# Designing a minibinder for a DUF3455 domain-containing protein

A lysine on one of the target's strands offers a binder three things: a positive charge, a long hydrocarbon stem to lie against, and backbone groups for hydrogen bonding. The target is a DUF3455 domain-containing protein from Methylococcaceae, and its partner is a 73-residue minibinder.

Target sequence: MVKRKYKYLAGCLTVVLSVPCFSGIDELPESLRPPEAYRQLQTVHAKGDQIYQCTLEQGQYVWKVTAPDAALYDDNGNIVGNHYAGPIWEYKAGSKVRGNVVAKVDKSAEGAISWLLLEVVEHNGAGFLADVSYINRINTQMGLPPATPCGSNNPGAEKRSPYQADYVFYGK

Starting binder: MTEIERLYAELSAESKRFADDVRREVERAGLSPALYEEAVRLLADGVASLEYRKKFAALGGDTAAVDRYLNEY

Structure prediction before any mutation:
């Protein structure tokens, strides 16, 4: 048995297909795993922006993320929700959750925003999000602060950085 | 180079800013340098957590830096 890692990729080395076994091939870092009692309920695909504001913080001008602004898609490419300030995930017209970051894994060397584990701290509405307790942000692309300088000549400037990510929702 | 110095050097700019903020608060409040070292090790593993925040607060640290880092998403 060829075992390069637990996940197996189900023998993907031998049977190379354009199969989903590459989906989530990055092993989820242990720090980003929800507690074991929670199971994966649904994954959505986000496309949109991280919104940054040039902010004086602790005596330094930095691009500070203020909100996401993204559409959420299912596996078929249909829009199924929105993601915005809070951070809040809204699914269809009926349910929302607000998350609080519990853990981060830096992905800036790969040109992307961090992978996250979030704990849901607020639910509104009915639907599957009412059962969600944890959220991963994974498979991030882009979204890093703008390359444009942030300094004393542009405080309060707002910039949008395009990003993509997968959000995995967990519940009992 | 110490383990902590090596780990710090490999951090992203965002993580370095957080580590620096923690160091400053540890020094200002007269807390143990071990709290700074713990933050650097957690960051090297990609972990910034409410557990650390609670510990930092319980030992008398101002949690503003931890809160800023966790809100940077």
């Amino acid at each position: 048995m060829v075992k390069r890692k637990y996940k197996y990729l189900a023998g993907c080395l031998t049977v190379v297909l354009s199969v989903p076994c590459f989906s989530g091939i990055d092993e989820l870092p242990e720090s980003l795993r929800p507690p074991e009692a929670y199971r994966q309920l649904q994954t959505v695909h986000a496309k949109g922006d991280q919104i940054y504001q040039c902010t004086l913080e602790q005596g330094q001008y930095v691009w500070k993320v203020t909100a996401p602004d993204a559409a959420l898609y299912d596996d078929n490419g249909n829009i199924v929700g929105n993601h915005y300030a809070g951070p809040i995930w809204e699914y269809k017209a009926g349910s929302k959750v607000r998350g609080n970051v519990v853990a981060k894994v830096d992905k800036s060397a790969e040109g992307a925003i961090s992978w996250l584990l979030l704990e849901v701290v607020e639910h509104n509405g009915a639907g599957f999000l009412a059962d969600v307790s944890y959220i991963n942000r994974i498979n991030t692309q882009m979204g890093l602060p703008p390359a444009t300088p942030c300094g004393s000549n542009n405080p309060g400037a707002e910039k949008r950085s395009p990003y993509q990510a997968d959000y995995v929702f967990y519940g009992k | 180079m110490t383990e902590i110095e090596r780990l710090y050097a490999e951090l992203s700019a965002e993580s370095k800013r957080f580590a620096d903020d923690v160091r400053r608060e540890v020094e200002r409040a007269g807390l143990s340098p071990a709290l700074y070292e713990e933050a650097v090790r957690l960051l090297a593993d990609g972990v910034a957590s409410l557990e650390y925040r609670k510990k930092f607060a319980a030992l008398g640290g101002d949690t503003a830096a931890v809160d800023r880092y966790l809100n940077e998403y």

All structures and shifts in binding here are computed predictions, unconfirmed by measurement.

That lysine is the target's Lys104. At the start it forms a salt bridge with binder Glu14, while binder Tyr69 rests against it and hydrogen-bonds to it through the backbone. Each candidate changes the binder and is compared with the reference, the best design so far.

## The second helix and the strand region

Does changing aspartate 21 to asparagine make the binder–target association less stable? Yes, it is predicted to become less stable. Asp21 has no lasting contact with the target, and the variant cannot be placed reliably. The change removes a negative charge while keeping the shape, but the contacts do not explain the loss.

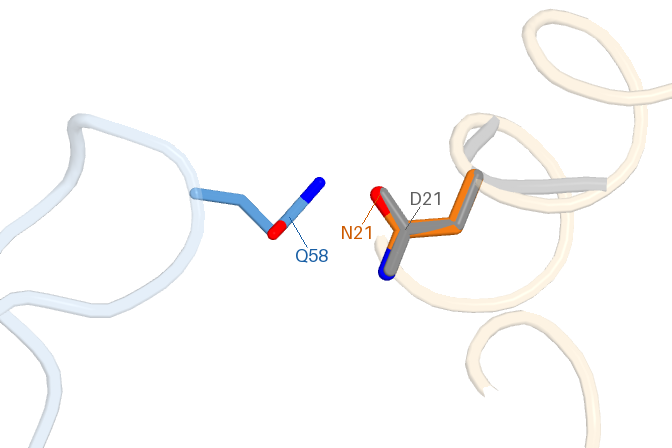
Aspartate 21 to asparagine, with the old side chain in gray, the new one in orange and target Gln58 in blue. The close-ups each come from a single predicted structure, whose polar contacts are dashed; the description keeps to bonds found in a majority of the models.

Could changing leucine 50 to isoleucine cost the binder some of its grip? No, the modelled grip tightens greatly, and this becomes the reference. Leu50 only grazes target Val102 and Glu119, whereas Ile50 sits against Val102 and forms a backbone-to-backbone hydrogen bond with it. Isoleucine branches close to the main chain, which may suit pairing with a strand. Binder Leu70 also gains contact with target Val101, and binder Glu72 with target Lys104 and Leu116.

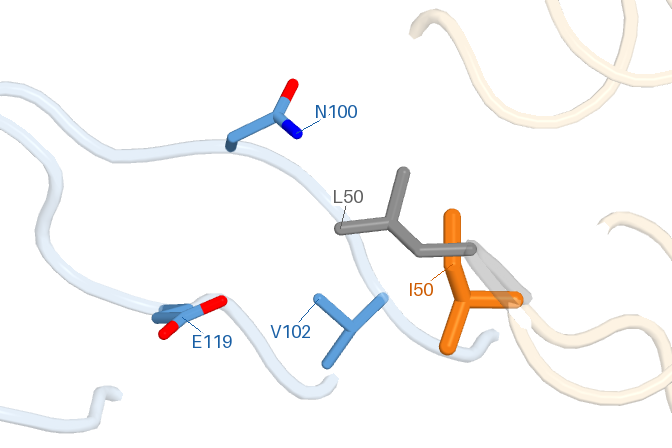
Leucine 50 to isoleucine, beside target Asn100, Val102 and Glu119.

Would changing valine 47 to leucine together with arginine 68 to lysine be expected to raise or lower binding? Lower it, most likely, and by a lot. In the reference, Val47 lightly touches target Ser31, Lys104 and Val105, and Arg68 lies against target Glu57 and Gln58. The variant has no dependable bound arrangement, and neither change can be blamed alone.

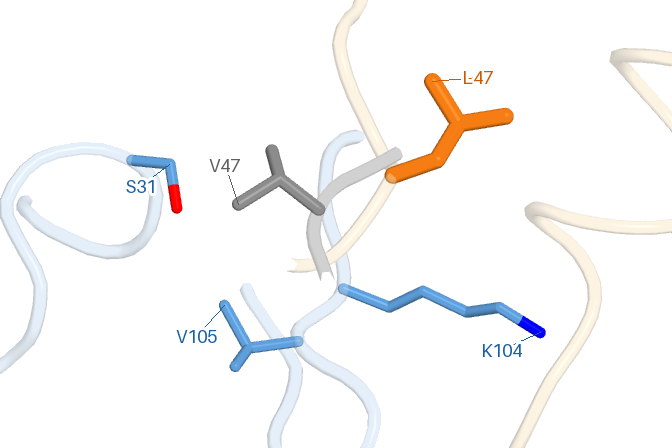
Valine 47 to leucine, near target Ser31, Lys104 and Val105.

## Around the target's Lys104

Should changing tyrosine 69 to glutamate be considered a downgrade from the reference? Yes, a large predicted downgrade. Tyr69, in the binder's fifth helix, lies against target Lys104. Glutamate might seem a natural partner for lysine, yet no reliable complex emerges, suggesting that the ring's surface matters more here than an opposite charge.

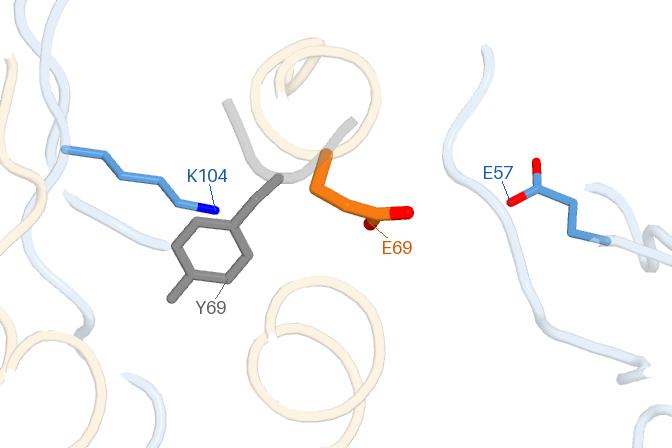
Tyrosine 69 to glutamate, with target Glu57 and Lys104.

Does changing alanine 48 to phenylalanine make the association less stable? No, the computed association becomes more stable, and the change is carried forward. Both residues, on the binder's strand, pair their backbone with that of target Lys104. The ring adds no clear contact, and binder Leu70 and Tyr73 lose their packing against target Val101 and Gly86 respectively, so the contacts leave the gain unexplained.

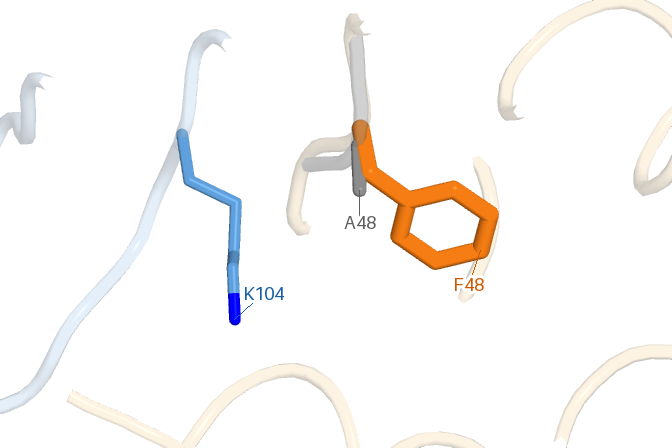
Alanine 48 to phenylalanine, beside target Lys104.

Could changing leucine 70 to tryptophan cost the binder some grip? Yes, the predicted grip loosens sharply. Leu70, in the fifth helix, now just brushes target Val101 and Lys104. With Trp70 the binder's placement becomes uncertain, perhaps because the double ring is hard to accommodate.

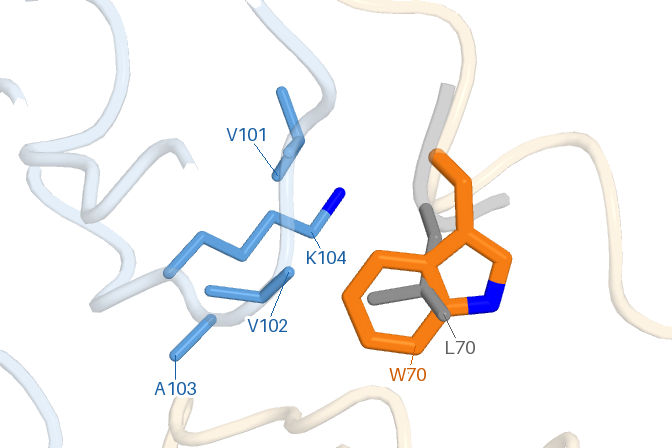
Leucine 70 to tryptophan, along target Val101 to Lys104.

Would changing leucine 70 to phenylalanine be expected to raise or lower binding? Lower it considerably, most likely. Phe70 presses against target Val101 and Lys104, which leucine only skims, but binder Arg17 loses contact with target Gln60. Closer local packing may come at the expense of the fit elsewhere.

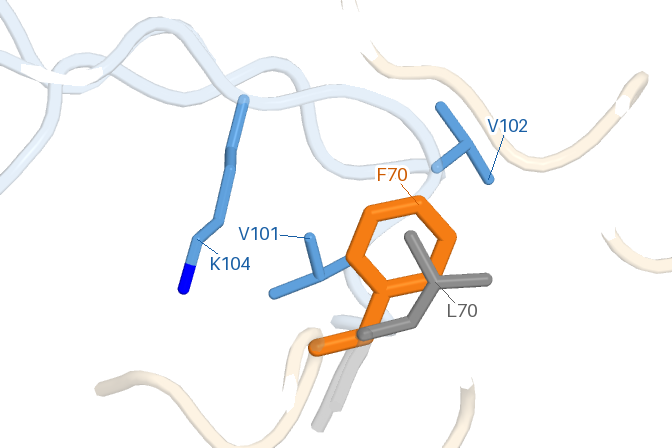
Leucine 70 to phenylalanine, with target Val101, Val102 and Lys104.

Is changing phenylalanine 48 to tyrosine a downgrade from the reference? Yes, a steep one in the prediction. The backbone bond to target Lys104 survives, while binder Arg17 no longer rests on target Val62. The side chains differ only by a hydroxyl, so this position may prefer to stay nonpolar.

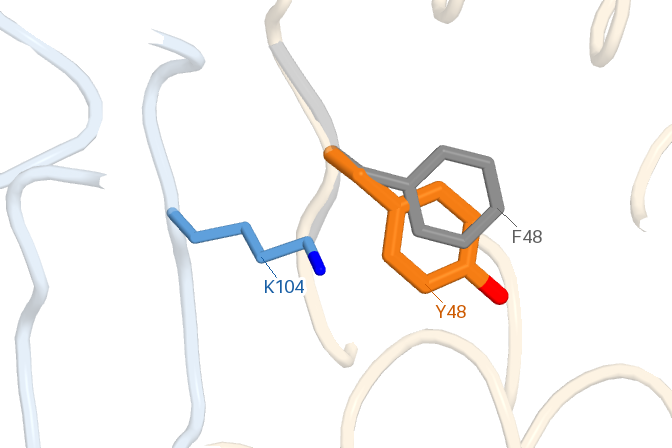
Phenylalanine 48 to tyrosine, beside target Lys104.

Does changing leucine 70 to lysine make the association less stable? Yes, it is modelled as far less stable. Leucine's light contacts with target Val101 and Lys104 give way to an uncertain placement. A positive charge near the target's lysine may be unfavorable, and since both rings also fare badly, leucine's shape and nonpolar character probably both count.

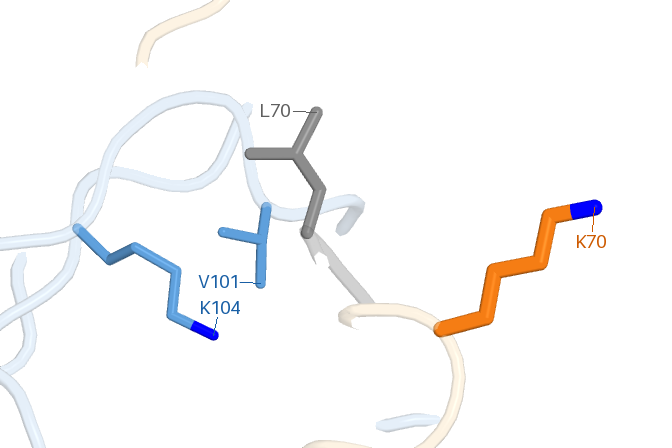
Leucine 70 to lysine, near target Val101 and Lys104.

Could changing tyrosine 69 to phenylalanine cost the binder some grip? No, the predicted grip stays about as before, and the reference keeps tyrosine. Phe69 retains both the packing and the backbone hydrogen bond with target Lys104, so the hydroxyl appears dispensable.

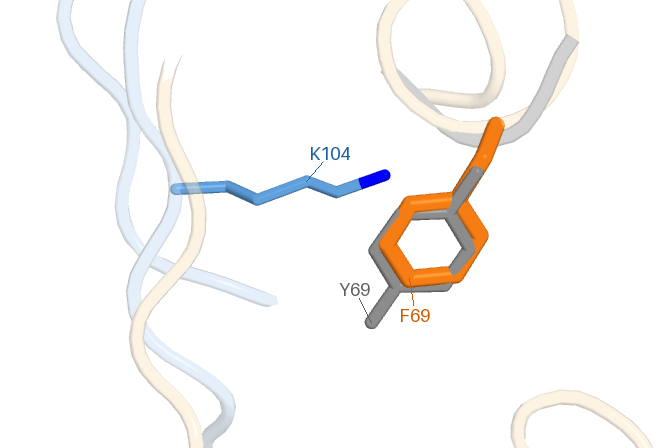
Tyrosine 69 to phenylalanine, with target Lys104.

## The fifth helix and its surroundings

Would changing alanine 13 to proline together with arginine 68 to leucine be expected to raise or lower binding? Raise it, most likely, and both changes enter the reference. Position 13, in the second helix, has no persistent target contact before or after. Arg68 by now only grazes target Glu57 and Gln58, whereas Leu68 nestles against target Glu57 and Lys64, plausibly along their hydrocarbon stems.

Elsewhere, binder Asp21 gains contact with target Gln58, binder Asn71 hydrogen-bonds to the backbone of target Val65, and the backbone of binder Tyr73 bonds to target Tyr167. Neither change is tested alone, so the credit belongs to the pair.

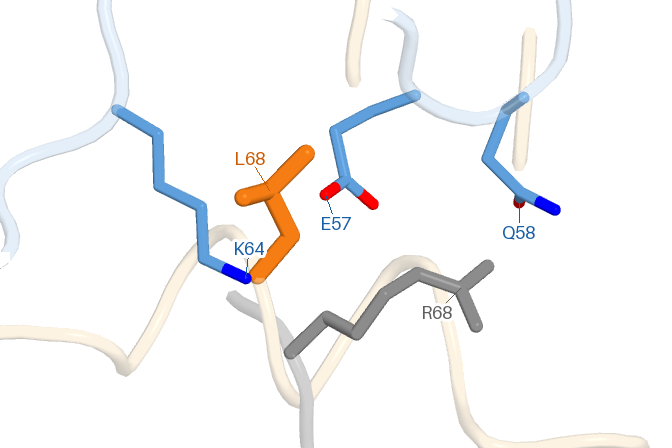
Arginine 68 to leucine, with target Glu57, Gln58 and Lys64.

Should changing tyrosine 69 to asparagine count as a downgrade? Yes, a severe computed downgrade. The ring that lies on target Lys104 is gone, and the binder cannot be positioned with confidence. As with glutamate, a smaller polar side chain seems a poor substitute for an aromatic face.

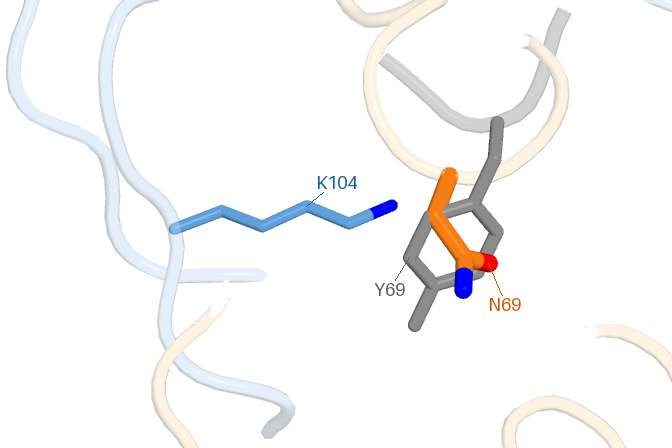
Tyrosine 69 to asparagine, beside target Lys104.

Does changing alanine 65 to leucine make the association less stable? Yes, predicted stability falls. Ala65, in the fifth helix, lightly touches target Gln58, while Leu65 finds no steady partner. Binder Asp21 loses target Gln58, and binder Leu68 loses target Glu57 and Lys64, so the added bulk may unsettle this patch.

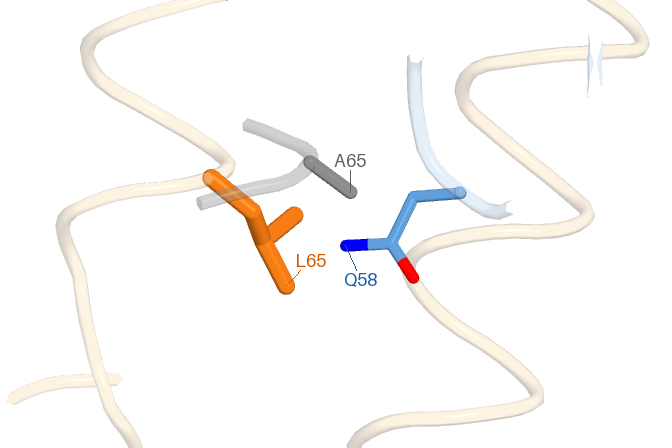
Alanine 65 to leucine, near target Gln58.

Could changing asparagine 71 to isoleucine cost the binder some grip? No, the modelled grip is much as before, and the reference stands. In the binder's closing loop, Asn71 hydrogen-bonds to the backbone of target Val65, which nonpolar Ile71 merely brushes. Binder Asp21 and Leu68 also lose their packing, but binder Glu72 gains contact with target Val101, which may partly compensate.

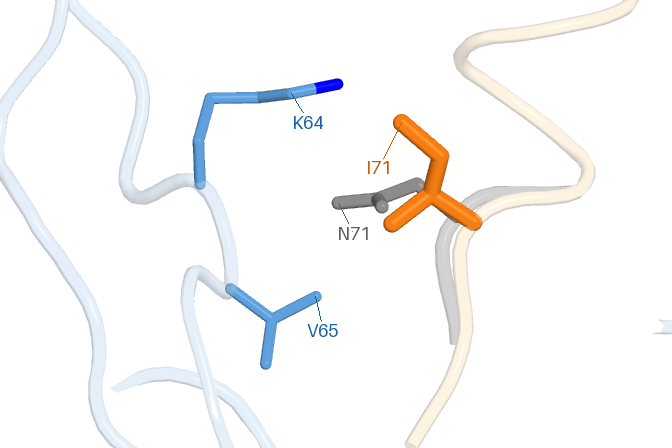
Asparagine 71 to isoleucine, with target Lys64 and Val65.

Would changing leucine 68 to phenylalanine be expected to raise or lower binding? Lower it, most likely by a wide margin. Phe68 gives up leucine's contacts with target Glu57 and Lys64 and scarcely reaches target Lys104. Binder Arg17 and Asp21 lose target Val62 and Gln58 respectively, and binder Tyr73 loses its bond to the backbone of target Thr66. The rigid ring may shift the binder's seating.

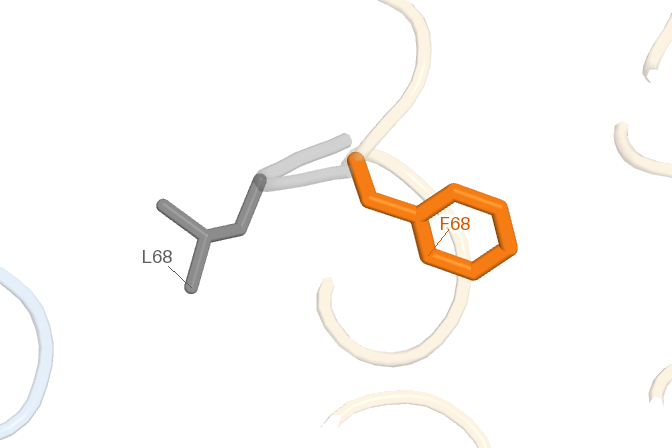
Leucine 68 to phenylalanine, with no target residue close enough to be drawn.

## Along the target's Ala103 and Lys104

Is changing valine 47 to tyrosine together with tyrosine 69 to tryptophan a downgrade? No, it is predicted to be essentially a lateral move, and neither change is kept. Tyr47 settles against target Ser31 and Ala103, where valine makes only glancing contacts. Trp69 preserves the packing and backbone bond with target Lys104, consistent with a preference for rings, although the two changes could offset each other.

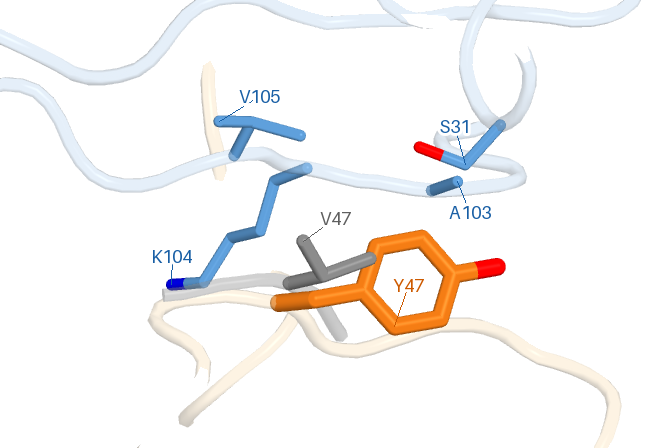
Valine 47 to tyrosine, among target Ser31, Ala103, Lys104 and Val105.

## The whole interface

The best design combines leucine 50 to isoleucine, alanine 48 to phenylalanine, alanine 13 to proline and arginine 68 to leucine. It is predicted to bind far better than the starting binder, and its interface is modelled with confidence.

Final binder: MTEIERLYAELSPESKRFADDVRREVERAGLSPALYEEAVRLLADGVFSIEYRKKFAALGGDTAAVDLYLNEY

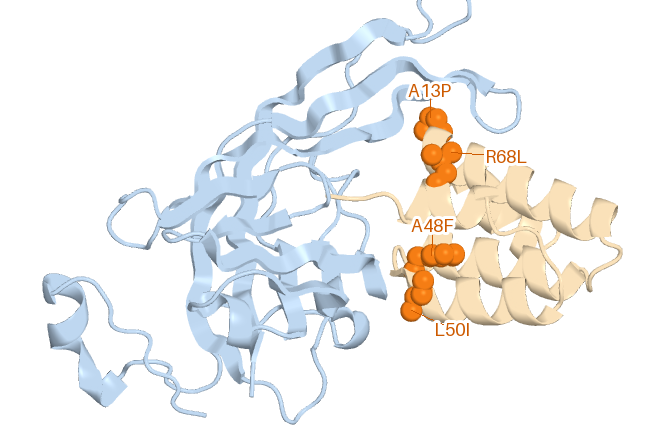
The final complex, with the target in pale blue, the binder in pale orange and side chains that differ from the start as orange spheres.

The predictions favor a binder that pairs backbone with backbone, as Gly46, Phe48 and Ile50 do with target Asp106, Lys104 and Val102. The binder's tail adds a second hold: Glu72 forms salt bridges with target Lys104 and Arg137, while Tyr73 lies against target Val65 through Pro68 and Pro87. Neither tail residue is varied here.

Among the side chains tried, the predictions favor isoleucine at binder position 50, phenylalanine at 48, an aromatic ring at 69 and leucine at 70, along with leucine at 68 paired with proline at 13. They disfavor glutamate or asparagine at 69, rings or lysine at 70, phenylalanine at 68, tyrosine at 48, leucine at 65 and asparagine at 21.